# Designing a minibinder against a YwqK family antitoxin

## The starting interface

The starting design is a 63-residue minibinder that lays its third helix and an acidic loop against the strands and loops of a YwqK family antitoxin from Flavobacteriales.

Target: MSYSYHSYHKVITAFIFLAWGVFHFVIKEDNKFEYNNGQKKRSGSVKENKNNGIWTWYYDNGVKNMEGNFINGKREGKWITWDTVGNKIIECEYINDQLNGEYILWNSNKEITQKMIYKNDYPI

Starting design: MPPPPSADRLPAAHREARAYLAGDGDATLERLVEIYRPGDDDDDDAPIVRAFEDLLKVLRDRQ

This is the structural model for those sequences.
Amino acid sequence: MSYSYHSYHKVITAFIFLAWGVFHFVIKEDNKFEYNNGQKKRSGSVKENKNNGIWTWYYDNGVKNMEGNFINGKREGKWITWDTVGNKIIECEYINDQLNGEYILWNSNKEITQKMIYKNDYPI
Amino acid sequence: MPPPPSADRLPAAHREARAYLAGDGDATLERLVEIYRPGDDDDDDAPIVRAFEDLLKVLRDRQ
Repeated sequence: MSYSYHSYHKVITAFIFLAWGVFHFVIKEDNKFEYNNGQKKRSGSVKENKNNGIWTWYYDNGVKNMEGNFINGKREGKWITWDTVGNKIIECEYINDQLNGEYILWNSNKEITQKMIYKNDYPI
Repeated sequence: MPPPPSADRLPAAHREARAYLAGDGDATLERLVEIYRPGDDDDDDAPIVRAFEDLLKVLRDRQ
């Protein structure tokens, strides 16, 4: 049936396009919530489409990367950043997304290497 | 070499920042800015990018 295999070419071509579309639209879309090993990338709440409350980011080994508070989508209060083994490297303070308070850096030996004081993003 | 996905940027830039703070990587400041340029407002990793921009600001301010 020569006419039927011509129809098979059209069906196979359509299936390839549909399978490719499903793969790229549904299956290949990057997972914004989890690493490939199932570890959560971040955790926190949203209010009125803005980050609100305590937010935590993680490395793929489950160790915290960064944590701090949001009020109406703006960083507020103490924020901490850690390295991949859980040692603190940055601790700073924000008011309304601006550096305001101490900004502290640690080296890999857990020693403070810098302490700056800021007011509204300006060092004082 | 394709650019890394945004989710893969965090471990690399974090290693660069830690090396800089240890005094090993003074050339990484420009690379951190390039790796972690802010994206769209609804990028879930935008706060991390802003935190690295603040780190770069602090390192510049101390000079």

The binder's Asp44 and Asp45 pair with target Arg42. Along helix 3, binder Pro47 and Ile48 rest on target Trp57, binder Asp54 pairs with target Arg75, and binder Val58 lies against target Tyr103 and Tyr118.

All structures and binding effects here come from computation, not measurement. Each trial mutates the incumbent, the best binder so far, and is compared with it.

## The N-terminal region and helix 3

The first trial combines P5S, P11D and R50E. Neither proline, in the N-terminal loop or helix 1, touches the target steadily, while Arg50 in helix 3 pairs with target Asp97 but lies near target Arg75. The predicted strength of binding grows greatly, and this variant becomes the incumbent. In a shifted pose, Ser5 meets target Tyr35, Asp11 meets target Tyr59 and Asp83, and Glu50 forms a salt bridge with target Arg75, despite the nearby acid. Charge reversal and newly engaged helix 1 may both contribute.

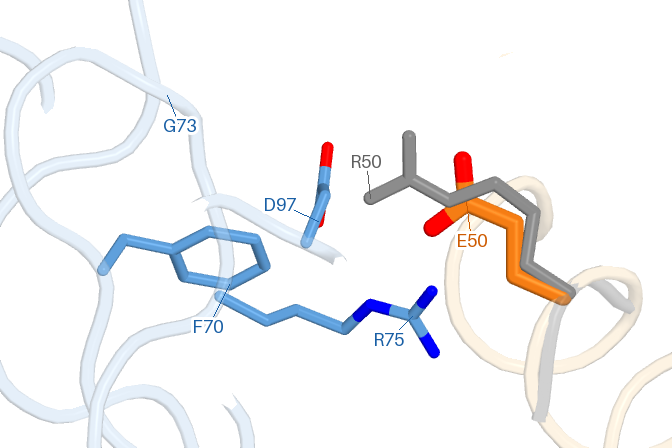
R50E beside target Arg75 and Asp97, with the old side chain gray, the new one orange and target residues blue. In every panel, a dashed line is a polar contact in that particular model; some don't hold up in repeat predictions, and the text doesn't count them.

Next come S5A, A51S and L55V. Ser5 touches target Tyr35; in helix 3, Ala51 grazes target Met66 and Arg75, and Leu55 contacts target Leu105. The predicted effect on binding is strongly detrimental. No reliable placement emerges; a shorter, β-branched valine may suit the helix poorly, though any of the three could be responsible.

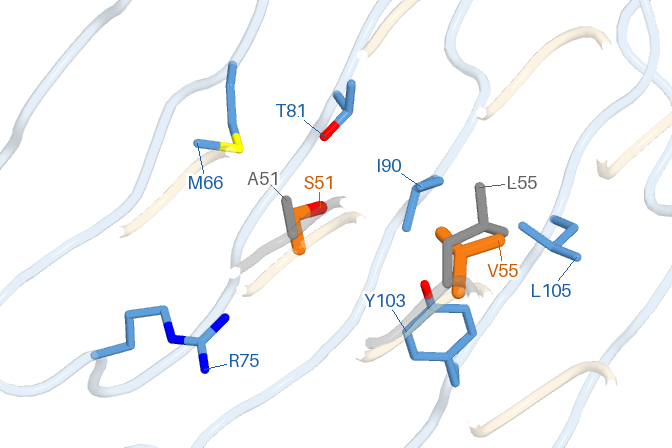
A51S and L55V near target Met66, Arg75 and Leu105.

## The aromatic patch and its surroundings

P47A alone replaces the ring lying against target Trp57 and Phe70. The computed call on binding is highly unfavorable. Alanine keeps the tryptophan contact but loses the phenylalanine, suggesting that proline's ring is needed to span both.

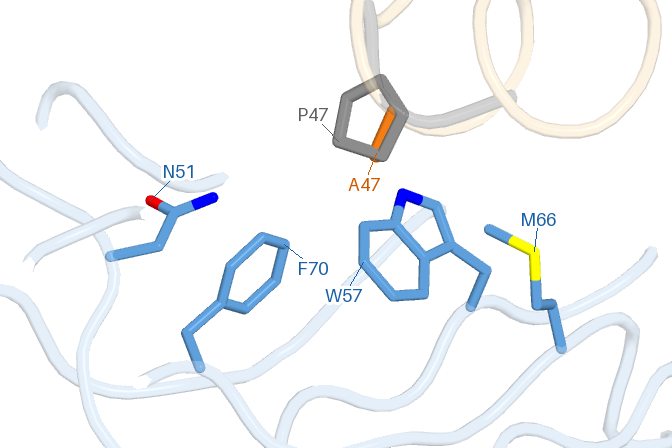
P47A beside target Trp57 and Phe70.

I48V and K57F alter helix 3, where Ile48 touches target Trp57 and Lys57 lies along target Leu99, Tyr118 and Asp121. The variant may well bind far less avidly, the prediction indicates. Both replacements keep these neighbors, but phenylalanine cannot make lysine's hydrogen bond to the backbone of target Asp121, one possible cost.

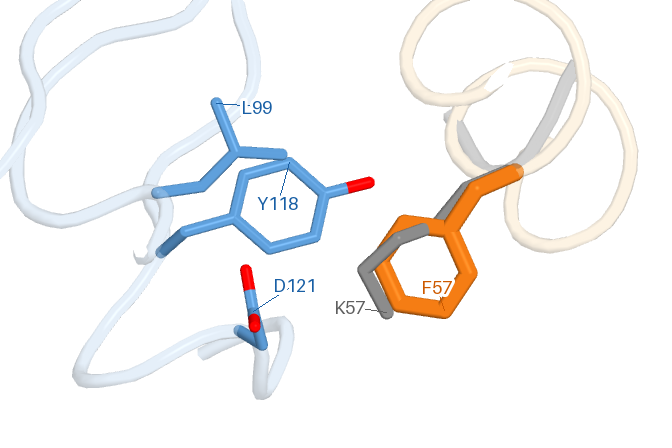
K57F among target Leu99, Tyr118 and Asp121.

## Helix 1 and the ends of helix 3

A7P and R18Q both fall in helix 1, where Ala7 touches target Tyr59 and Asn65, and Arg18 touches target Asn107. The variant outperforms the incumbent in predicted binding and replaces it. Pro7 keeps alanine's partners, while Gln18 adds a hydrogen bond to target Thr113. That bond may help, as may proline's rigidity at the helix start.

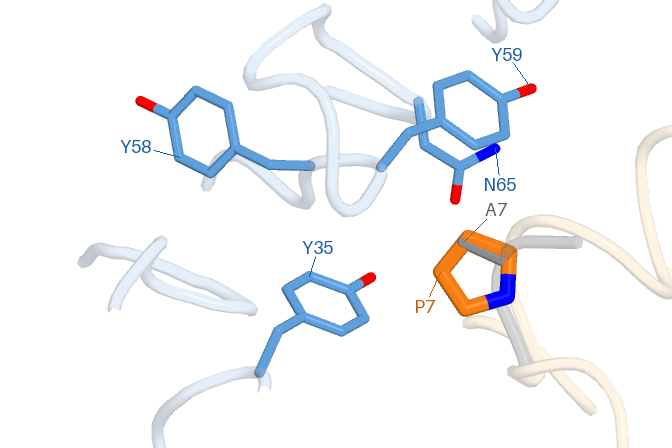
A7P beside target Tyr59 and Asn65.

P47V and L59I change the proline on target Trp57 and Phe70 and a helix 3 leucine that skims target Leu105. Predicted affinity turns out much lower. The complex cannot be modelled with confidence, perhaps because valine does not reproduce the ring's fit.

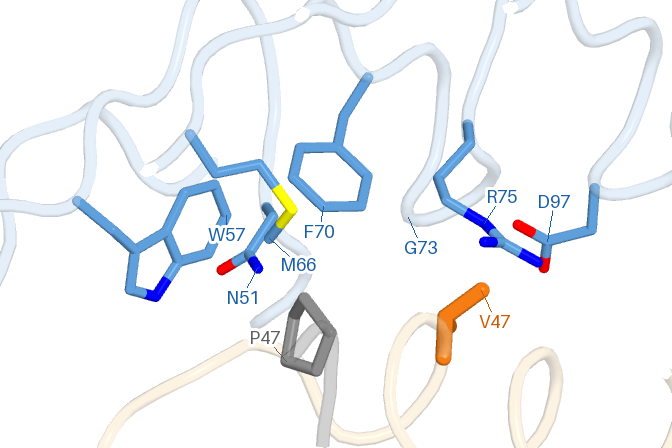
P47V, overlaid on the earlier pose, near target Trp57 and Phe70.

D61E and R62S alter the end of helix 3. Asp61 hydrogen-bonds to target Tyr118 and touches target Pro123, while Arg62 contacts target Gln114. The modelled strength of binding shrinks sharply. Those partners remain, but binder Lys57 leaves target Leu99 and Tyr118 while gaining a salt bridge to target Asp121, so the helix may sit less snugly.

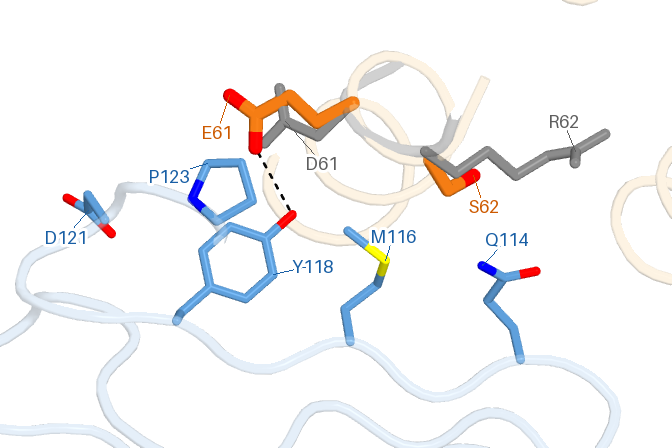
D61E and R62S near target Gln114, Tyr118 and Pro123.

Q18S and I48L replace the glutamine bonded to target Thr113 and the isoleucine on target Trp57. The computed effect on binding is severely detrimental. Leu48 keeps its partner and adds target Met66, but Ser18, probably too short, has no lasting contact.

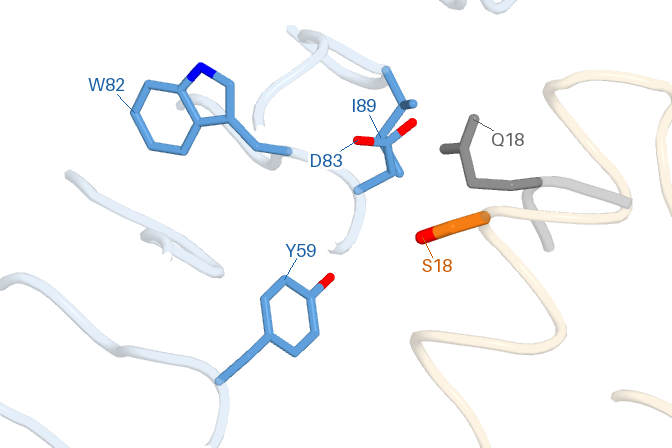
Q18S, with the old binder overlaid on the new pose and target Tyr59, Trp82, Asp83 and Ile89 drawn.

S5T and H14Y follow. Ser5 now only brushes target Tyr35, while His14 in helix 1 touches target Ile89 and hydrogen-bonds to the backbone of target Trp106. The predicted verdict is strongly unfavorable. Thr5 makes no stable contact and Tyr14 retains histidine's, but binder Asp11 loses target Tyr59 and binder Gln18 loses target Asn107. The larger ring may displace the helix.

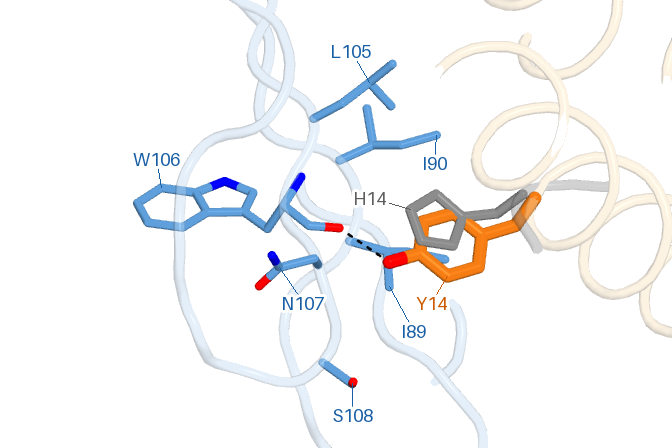
H14Y beside target Ile89 and Trp106.

## Ring contacts and polar contacts

P47A returns on the present incumbent, again removing the ring from target Trp57 and Phe70. As modelled, this binder is likely to bind much less avidly. This time no dependable pose is found, reinforcing the case for proline.

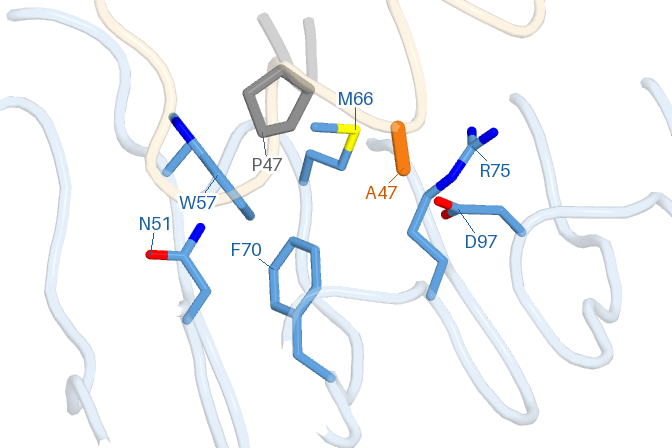
P47A, overlaid on the earlier pose, near target Trp57 and Phe70.

P47N and D61K change that same proline and the aspartate bonded to target Tyr118. The variant falls far short of the incumbent in predicted binding. Its placement is unresolved; a polar amide plausibly suits the aromatic patch poorly, and lysine cannot accept a hydrogen bond as aspartate can.

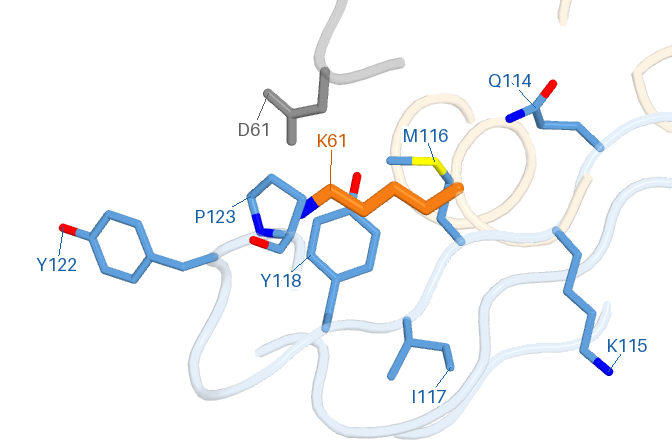
D61K, overlaid on the earlier pose, near target Tyr118 and Pro123.

D11Q and D54L remove two acids. Asp11 touches target Tyr59 and Asp83, while Asp54 pairs with target Arg75, hydrogen-bonds to target Tyr94 and touches target Leu99. Computed affinity comes out far lower. The pose is uncertain, but leucine can make neither polar interaction, a likely penalty.

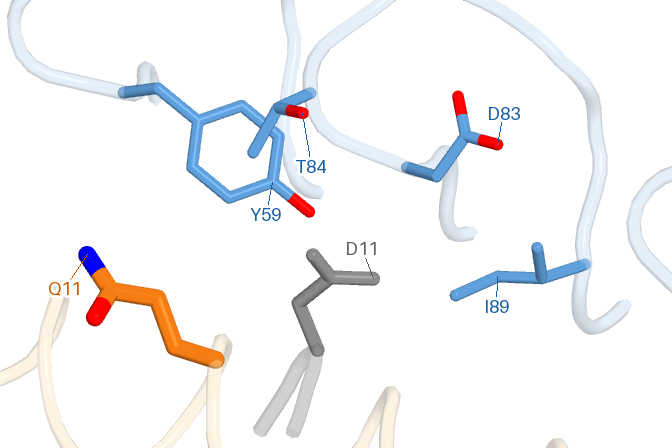
D11Q, overlaid on the earlier pose, near target Tyr59 and Asp83.

L21K, V58E and D61S come together. Leu21 in helix 1 grazes target Leu105, Thr113 and Gln114, Val58 lies against target Tyr103 and Tyr118, and Asp61 bonds to the latter. The predicted strength of binding drops steeply. No convincing complex forms in the model, possibly because charges replace hydrophobic side chains at the interface.

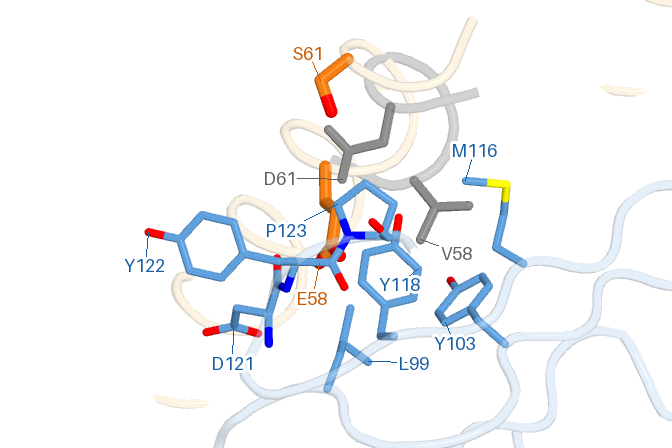
V58E and D61S, overlaid on the earlier pose, near target Tyr103, Tyr118 and Pro123.

## The contact faces of both helices

D11P and Q18E alter the helix 1 residues touching target Tyr59 and Thr113, respectively. The modelled effect on binding is heavily detrimental. The binder cannot be placed reliably; proline may distort the helix, and glutamate lacks glutamine's hydrogen-bond donor.

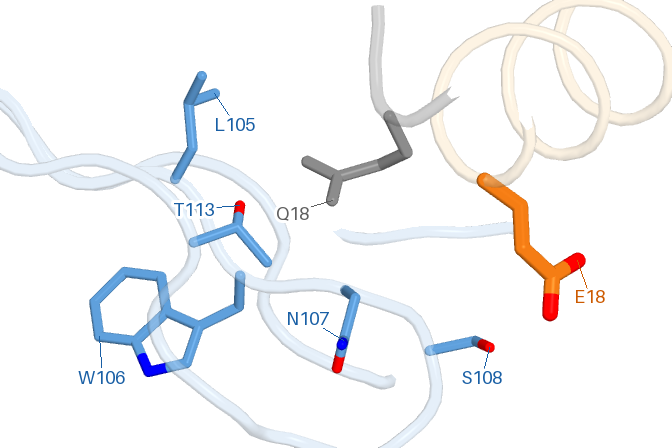
Q18E, overlaid on the earlier pose, near target Trp106, Asn107 and Thr113.

L10F and R62Y introduce aromatic rings where Leu10 in helix 1 skims target Asn65 and Thr81, and Arg62 touches target Gln114. The computed call on binding is very unfavorable. Crowding is conceivable, but without a trustworthy structure the cause stays open.

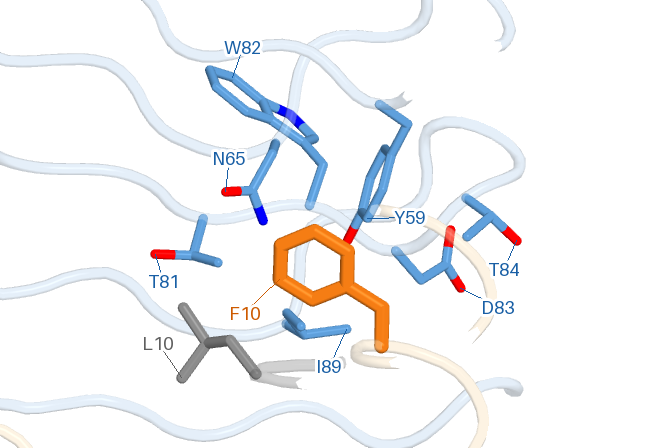
L10F, overlaid on the earlier pose, near target Asn65 and Thr81.

D11E and L55H replace the aspartate on target Tyr59 and Asp83 and the leucine on target Leu105. The variant is expected to bind far less avidly. His55 adds target Ile90 and a hydrogen bond to target Tyr103, but the pose shifts, Glu11 loses steady contact, and binder Pro7 leaves its partners. The local gain apparently cannot offset the loosening of helix 1.

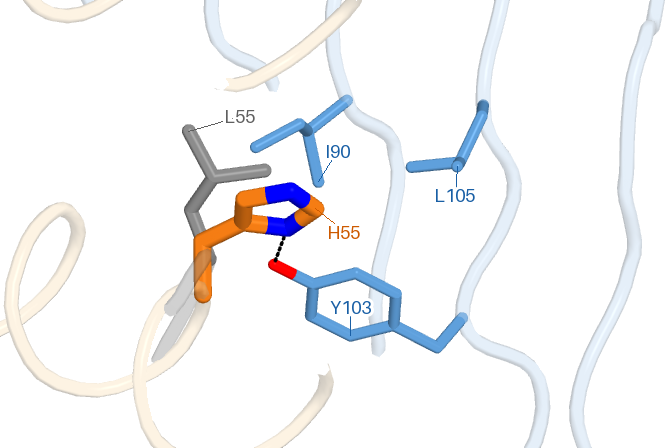
L55H among target Ile90, Tyr103 and Leu105.

A51G removes a methyl group that only grazes target Met66 and Arg75. The variant outperforms the incumbent in predicted binding and takes its place. Gly51 remains marginal, but binder Pro47 now reaches target Trp79 and binder Asp42 pairs with target Arg42. Although glycine usually destabilizes helices, here it may let helix 3 settle closer.

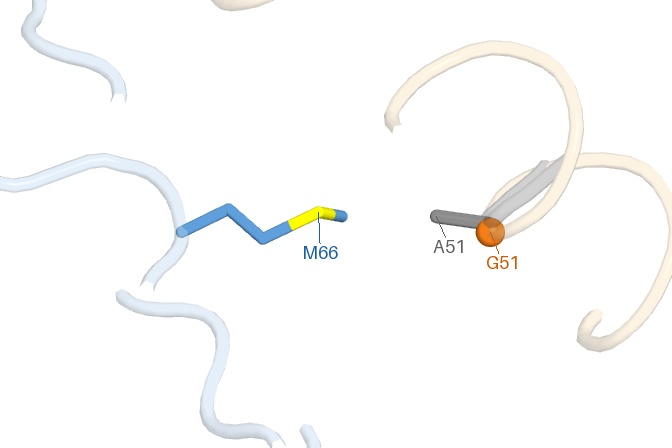
A51G beside target Met66.

H14F and D54N change the histidine bonded to the backbone of target Trp106 and the aspartate paired with target Arg75. Predicted affinity turns out much lower. No pose is credible, which may reflect phenylalanine's inability to make that hydrogen bond, asparagine's lack of charge, or both.

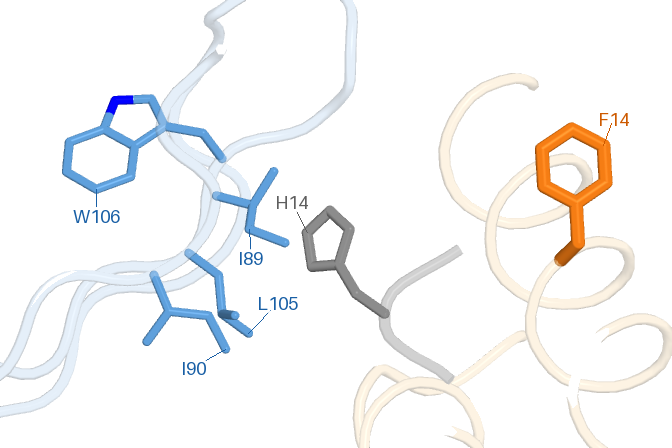
H14F, overlaid on the earlier pose, near target Ile89 and Trp106.

## What the target asks of a binder

The best design carries P5S, A7P, P11D, R18Q, R50E and A51G. It is predicted to bind far better than the start, with a confidently modelled interface.

Final design: MPPPSSPDRLDAAHREAQAYLAGDGDATLERLVEIYRPGDDDDDDAPIVEGFEDLLKVLRDRQ

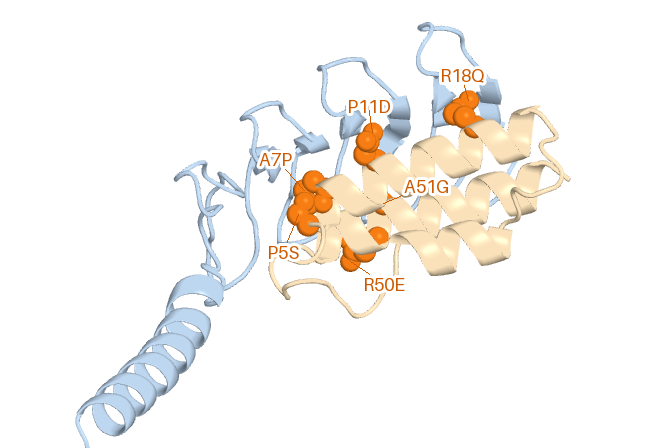
The final complex, with the target pale blue, the binder pale orange and side chains differing from the start as orange spheres.

The predictions favor a binder that engages both helices. Single mutations give the firmest evidence: Pro47 against target Trp57 and Phe70, and glycine over alanine at binder position 51.

The remaining preferences rest on combined mutations and modelled contacts. Binder positions 42, 44 and 45 favor acids near target Arg42, as do positions 50 and 54 near target Arg75. Binder Ile48, Leu55 and Val58 supply hydrophobic packing, while Lys57 and Asp61 hold the target loop bearing Tyr118 and Asp121. In helix 1, the predictions favor Pro7 and Asp11 against target Tyr59, with His14 and Gln18 hydrogen-bonding around target Trp106 and Thr113.

They argue against replacing binder Pro47, neutralizing binder Asp54, charging the hydrophobic face, or adding larger rings to helix 1. Even conservative substitutions appear risky, and a new contact seems worth little if either helix loses its seat.